# Minibinder mutations against a nucleotidyltransferase domain-containing protein

The target was a nucleotidyltransferase domain-containing protein from Actinomycetota.

Target sequence: MAQASALDTTSLSELERRVVSRFAETVQDELGADLHGAWLYGSRARGEPRKEESDVDLLVITRAGTDHRQRLYRLLDDVAMAEGASPPFFSVHVHDETWLAQRGEIRSFYIAEVDRDKVVLAGEP

Starting minibinder sequence: FPRLGLNEEQIDFLLVKMHQMVPYLGYSTSGFTDEQMKNALREAMNGADSFEEVARALKRLFSSFSDESIRRLAAHLVRQARKL

Every structure and binding effect described here was predicted by computation rather than measured.

## Q20M

We begin in the binder's first helix, where Q20M made predicted binding far weaker. Gln20 had rested against Pro88 in a target loop, whereas the methionine variant could not be placed reliably on the target. Methionine has similar reach but lacks the amide, so something about glutamine's polar end may have mattered. The starting design remained our baseline.

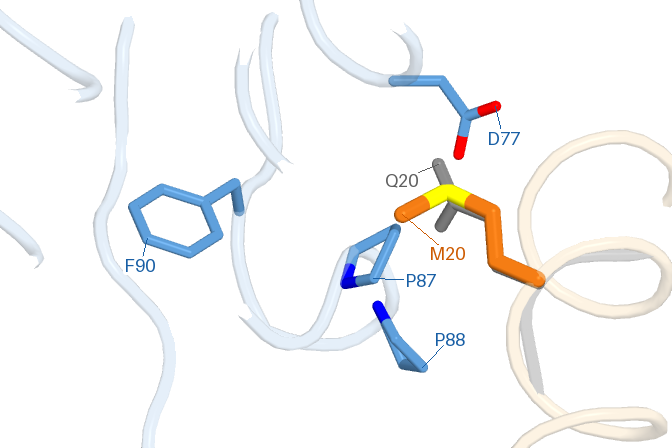
Q20M laid onto the baseline pose, with the old side chain in gray, the new one in orange, and target Asp77, Pro87, Pro88 and Phe90 in blue. Throughout, dashed lines are the polar contacts of just the one model drawn; a bond that most other predictions lack is treated as absent in the text.

## K83H

In the binder's fourth helix, K83H greatly reduced predicted binding. Lys83 had formed salt bridges with the target's Asp55 and Asp57. Histidine is shorter and mostly uncharged, which probably suited that acidic patch poorly, although the variant gave no dependable structure to check.

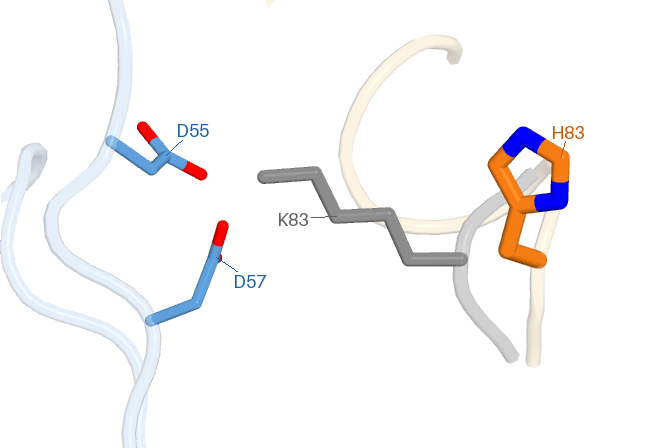
K83H superimposed on the baseline pose, beside target Asp55 and Asp57.

## M21W

With M21W, predicted binding was essentially unchanged. Binder Met21, in the first helix, had touched the target's Pro88. Tryptophan kept that contact, hydrogen-bonded to the proline's backbone and reached target Glu53. Other contacts shifted too: binder Tyr24 gained Glu53, for instance, while binder Val16 lost the target's Tyr73. Gains and losses may have cancelled, and methionine stayed.

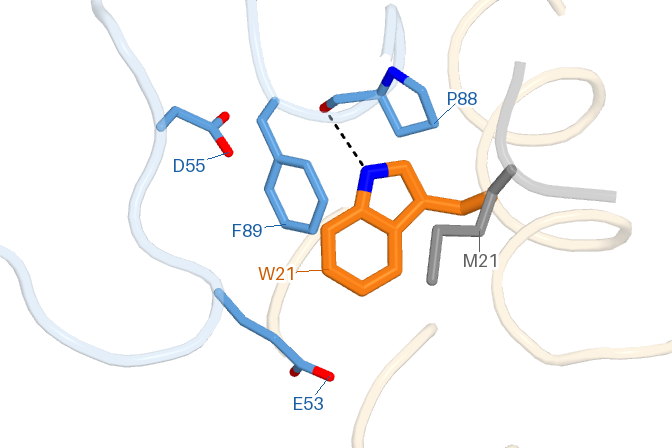
M21W with target Glu53, Asp55, Pro88 and Phe89.

## Q80E

The Q80E variant was predicted to bind more weakly. From the binder's fourth helix, Gln80 had hydrogen-bonded to the target's Asp55 and Ser91. Glutamate has nearly the same shape, but it cannot donate a hydrogen bond and would bring negative charge near Asp55. That explanation remained an inference, since the variant's pose was uncertain.

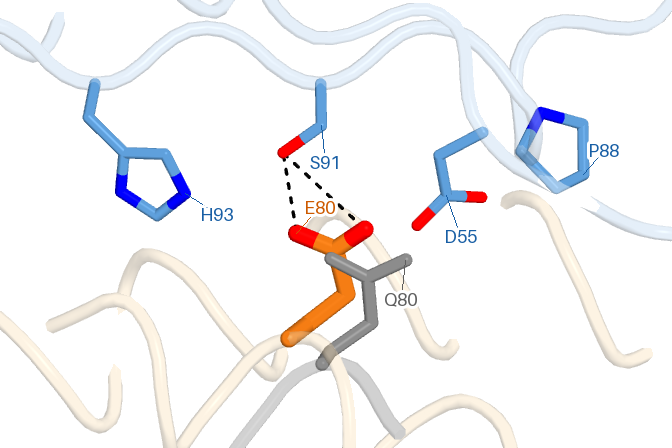
Q80E among target Asp55, Pro88, Ser91 and His93.

## K83Q

Predicted binding was also weaker with K83Q, though the drop was smaller than with histidine. Glutamine can donate hydrogen bonds, but it cannot reproduce the binder lysine's salt bridges to target Asp55 and Asp57, and no trustworthy pose emerged. Both replacements suggested that this position needed a positive charge.

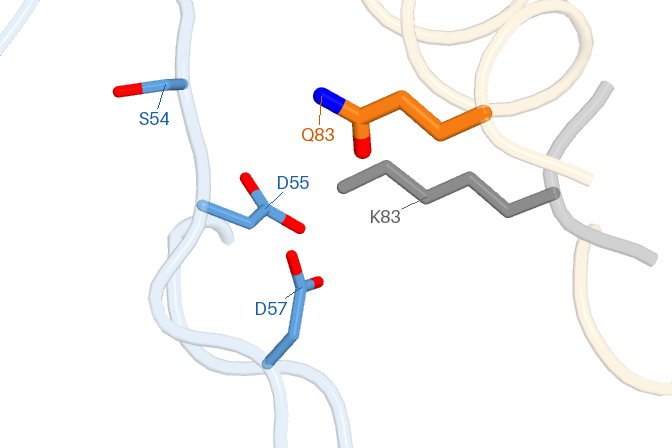
K83Q near target Ser54, Asp55 and Asp57.

## Q80L

Q80L brought a large reduction in predicted binding, again without a reliable complex. Leucine has no polar group to take over the hydrogen bonds from binder Gln80 to target Asp55 and Ser91. Like glutamate, it lacks a side-chain donor, which may have been the common problem.

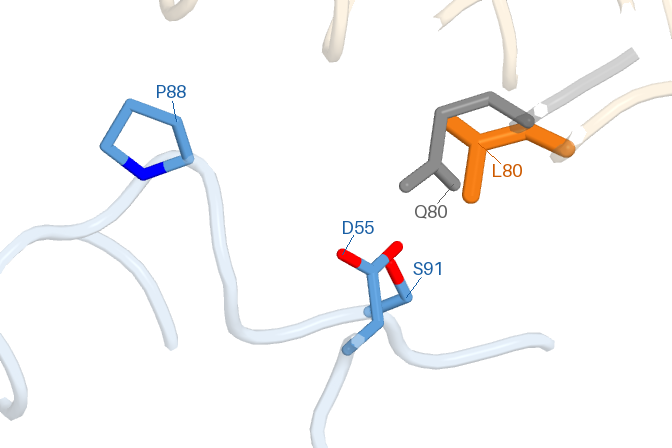
Q80L with target Asp55, Pro88 and Ser91.

## K17M

Back in the first helix, K17M was predicted to bind far more weakly. Binder Lys17 had hydrogen-bonded to the target's Ser91 and to the backbone of Pro88 and Phe90, where a loop runs into a strand. Methionine keeps a long, flexible chain but drops the charged amino group. The variant's placement was unresolved, plausibly because that group had anchored the helix.

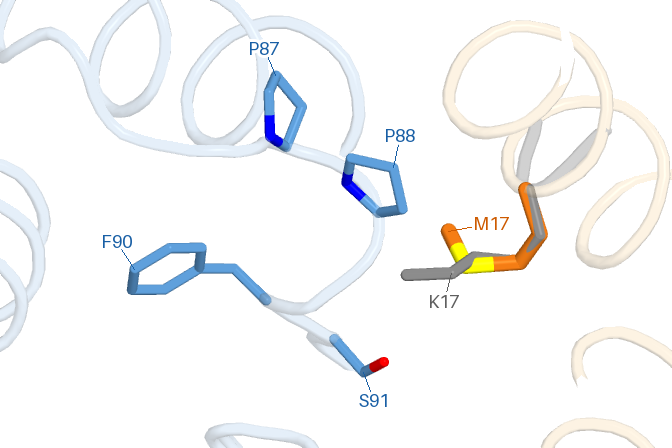
K17M laid onto the baseline pose, beside target Pro87, Pro88, Phe90 and Ser91.

## E9D/H76F

Together, E9D and H76F improved predicted binding. In the binder's first helix, the shorter Asp9 preserved glutamate's salt bridge to target Arg69, with less packing. In the fourth helix, Phe76 gave up histidine's hydrogen bond to the backbone of target Pro88 but still lay against Pro88 and Phe89. A nonpolar ring may suit those residues better, though neither mutation was tested alone. Both entered the baseline.

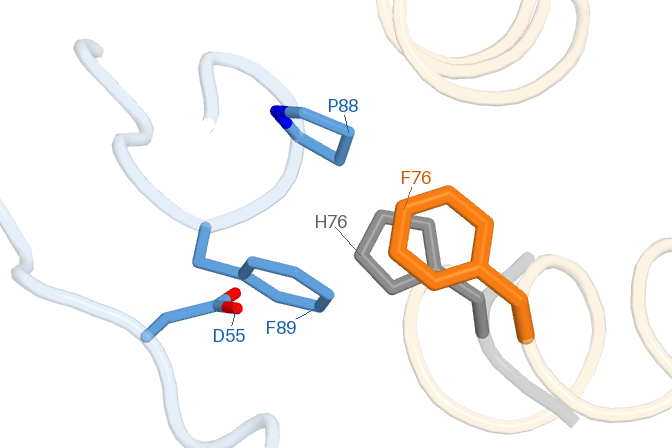
H76F with target Asp55, Pro88 and Phe89.

## D9N/F13I

On that new baseline, D9N/F13I made predicted binding much weaker and left the pose in doubt. Asparagine removed the charge that had paired binder Asp9 with target Arg69. One helical turn along, isoleucine replaced the ring of Phe13, which had leaned on the target's His93. Either loss, or both, could have been responsible.

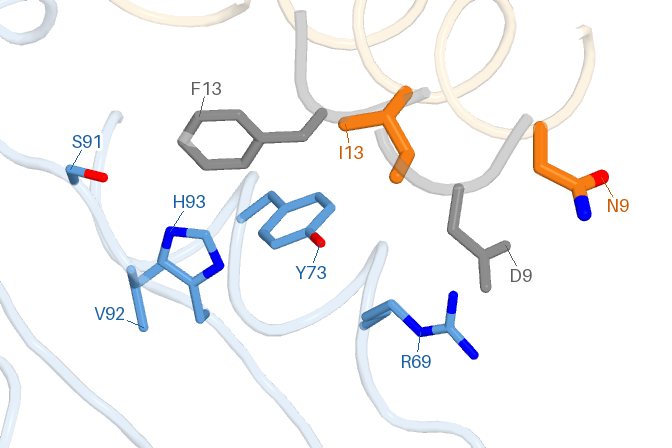
D9N/F13I with target Arg69, Tyr73, Ser91, Val92 and His93.

## Q20H

Q20H sharply reduced predicted binding. In this baseline, binder Gln20 hydrogen-bonded to the target's Asp77 and nestled against that residue, Pro87 and Pro88. The histidine variant had no convincing pose. Because a polar ring and a nonpolar methionine had both fared badly, the site seemed to need glutamine's particular combination of flexibility and hydrogen bonding.

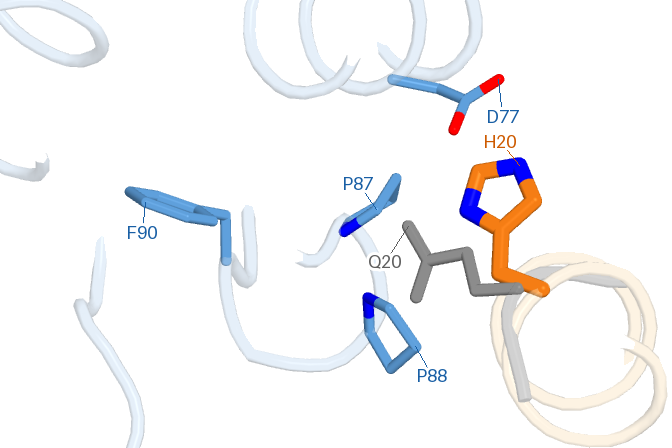
Q20H among target Asp77, Pro87, Pro88 and Phe90.

## P23R

With P23R, predicted binding was far stronger. Pro23, in the binder's first helix, had made no lasting contact with the target. Arginine reached across to form a salt bridge with Asp77 on a target helix, and binder Gln80 regained its hydrogen bond to target Ser91. The new charge pair was the likeliest explanation, although removing a proline may also have steadied the helix. Arg23 joined the baseline.

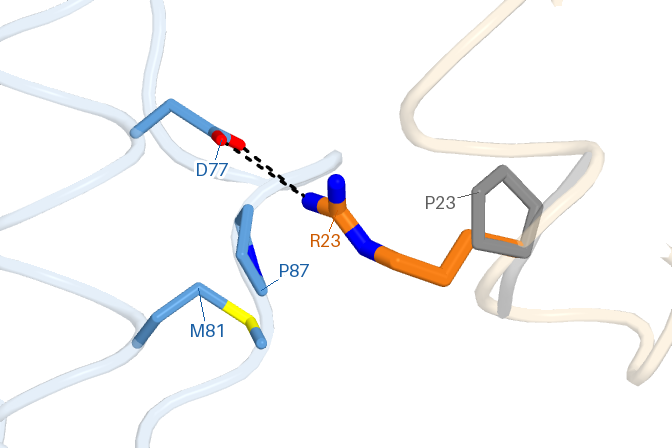
P23R with target Asp77, Met81 and Pro87.

## F13Y/R23K

The F13Y/R23K variant was predicted to bind much more weakly. Binder Tyr13 touched target Tyr73 and His93, just as phenylalanine had. Lys23, however, lost the salt bridge to target Asp77 and only grazed Met81, while binder Arg79 switched its salt bridge from target Asp55 to Glu53. The contacts suggested that lysine could not match arginine's reach and geometry, but a cost from tyrosine's hydroxyl could not be excluded.

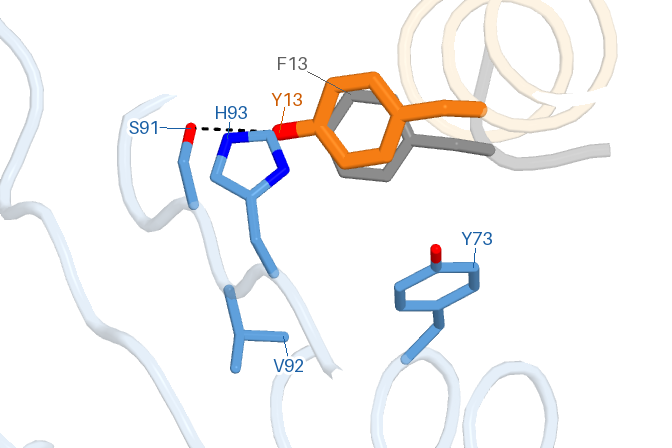
F13Y beside target Tyr73, Ser91, Val92 and His93.

## V16F

V16F improved predicted binding. From the binder's first helix, Val16 had reached only the target's Tyr73. The larger phenylalanine spread across Tyr73, Arg74 and Asp77 on the same target helix. That broader coverage apparently outweighed the loss of contact between binder Gln20 and target Pro87, and Phe16 was carried forward.

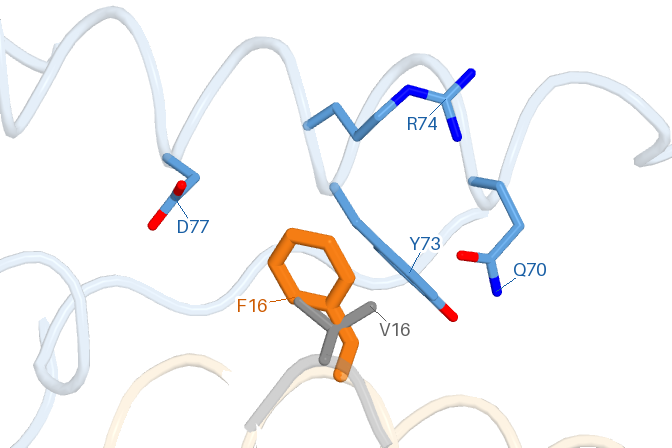
V16F with target Gln70, Tyr73, Arg74 and Asp77.

## K17Y

Next door, K17Y made predicted binding far weaker. Binder Tyr17 hydrogen-bonded to the backbone of target Phe90 and Val92 and pressed against Phe90 and Ser91, but it lost lysine's hydrogen bonds to Pro88 and Ser91. So tyrosine still engaged the strand. Taken with methionine, it suggested that a positively charged donor mattered more here than packing.

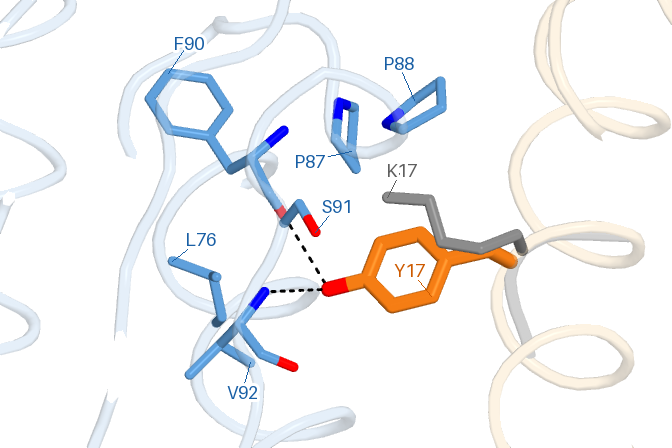
K17Y among target Leu76, Pro87, Pro88, Phe90, Ser91 and Val92.

## F13I/F76M

Predicted binding was reduced by F13I/F76M, which removed an aromatic ring from each contacting helix. Binder Ile13 kept target Tyr73 but no longer reached Ser91 or His93, and Met76 failed to hold phenylalanine's contacts with target Pro88 and Phe89. Binder Lys17 also lost its hydrogen bond to Ser91, while Gln20 recovered target Pro87. Lost ring packing was a plausible cause, but the two mutations' shares could not be separated.

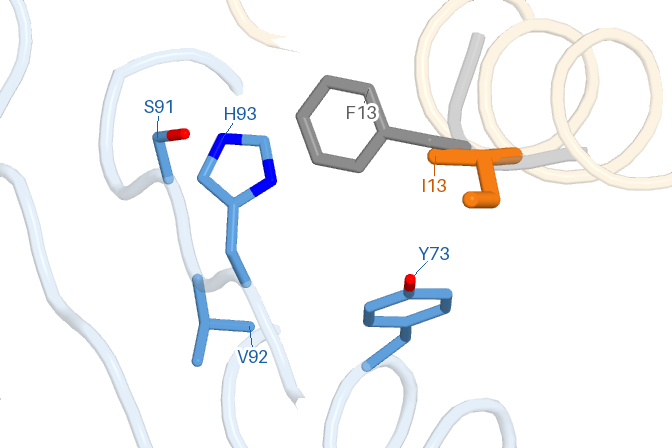
F13I with target Tyr73, Ser91, Val92 and His93.

## K17R

K17R left predicted binding about where it was. Binder Arg17 preserved the hydrogen bonds to the backbone of target Pro88 and Phe90 and added a salt bridge to Asp55. It touched Ser91 without hydrogen-bonding to it, and binder Phe76 lost target Phe89. This fitted the idea that position 17 needed a positive donor, but with no clear gain, lysine stayed.

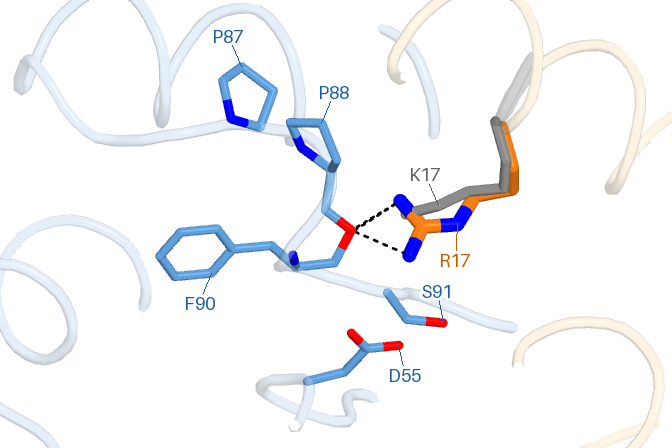
K17R with target Asp55, Pro87, Pro88, Phe90 and Ser91.

## D12Q

For D12Q, predicted binding was effectively unchanged. Binder Asp12, in the first helix, had only brushed the target's Gln70, and glutamine did the same. Charge seemed to matter little at this edge of the interface, and the baseline kept aspartate.

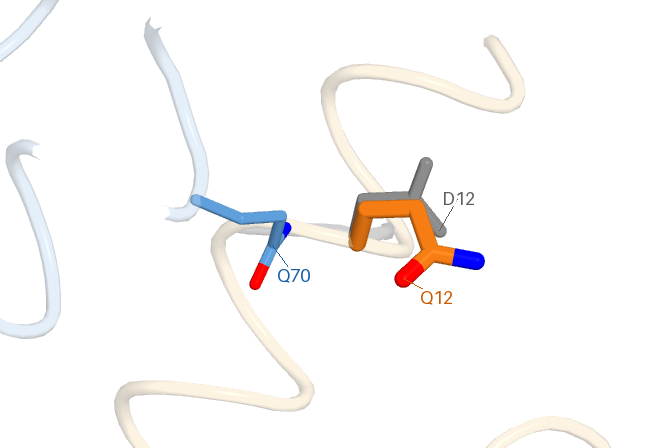
D12Q near target Gln70.

## R79A

R79A made no appreciable difference to predicted binding. Arg79, in the binder's fourth helix, had lain against the target's Glu53 and formed a salt bridge with it, and alanine lost both interactions. A charge pair on a flexible loop may contribute little when water competes for it. The mutation was not adopted.

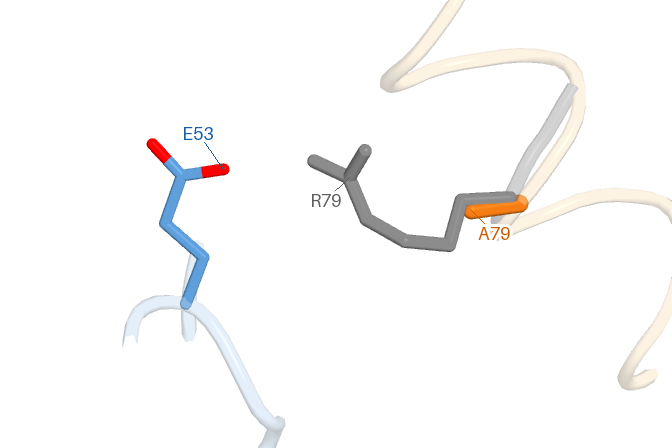
R79A near target Glu53.

## F16I/K17R

Combining F16I with K17R greatly weakened predicted binding. Binder Ile16 touched only target Tyr73, giving up Arg74 and Asp77. Arg17 kept the backbone hydrogen bonds to target Pro88 and Phe90, this time without the Asp55 salt bridge, and binder Phe76 again lost target Phe89. Since K17R alone had been neutral, the comparison pointed to the loss of Phe16, possibly compounded by the neighboring arginine.

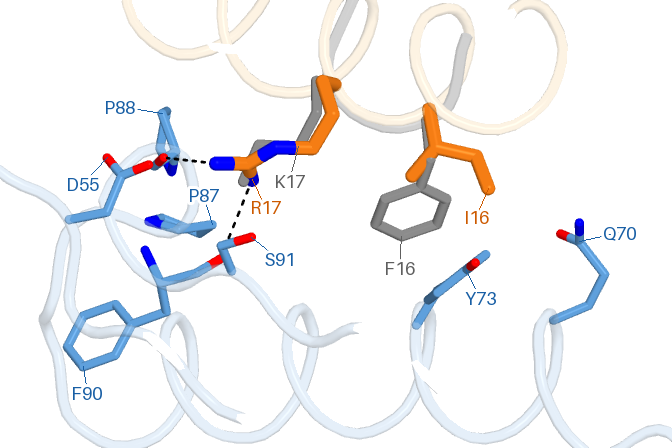
F16I/K17R with target Asp55, Gln70, Tyr73, Pro87, Pro88, Phe90 and Ser91.

## The resulting design

The best design carried E9D/V16F/P23R/H76F. It was predicted to bind far more tightly than the starting minibinder, with a confidently modelled interface.

Final sequence: FPRLGLNEDQIDFLLFKMHQMVRYLGYSTSGFTDEQMKNALREAMNGADSFEEVARALKRLFSSFSDESIRRLAAFLVRQARKL

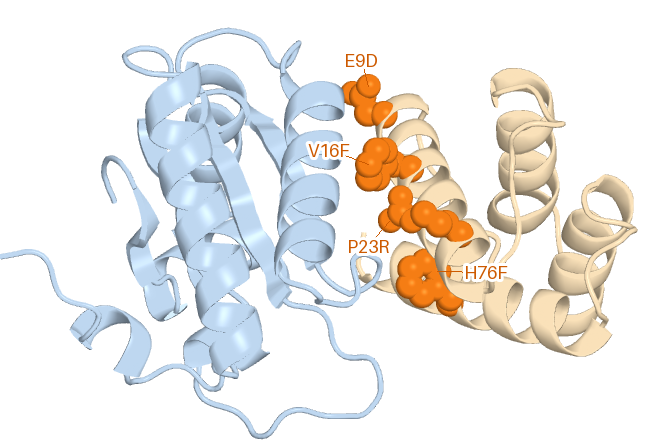
The whole final complex, with the target in pale blue, the binder in pale orange and the side chains that differ from the start as orange spheres.

## What this target wants from a binder

The predictions favored well-placed positive charges. Binder position 17 needed lysine or arginine to hydrogen-bond to the backbone of target Pro88 and Phe90. Lys83 suited the target's Asp55 and Asp57, and Arg23 suited its Asp77. Glutamine was preferred at binder position 20, facing target Asp77, Pro87 and Pro88, and at position 80, facing target Asp55.

They also favored aromatic rings, most clearly binder Phe16 across target Tyr73, Arg74 and Asp77. Binder Phe13 against target Tyr73 and His93, Phe76 against target Pro88 and Phe89, and an acid at position 9 opposite target Arg69 had support only from paired mutations. Binder Met21 and Tyr24 also covered the Pro88 loop, though tryptophan served equally at 21 and Tyr24 was never varied.

On these predictions, the things to avoid were neutral side chains at binder positions 17 and 83, smaller branched ones at 16, replacements for the glutamines at 20 and 80, and probably lysine at 23. Positions 12 and 79 tolerated the changes tried, a reminder that even a modelled salt bridge can add little to predicted binding.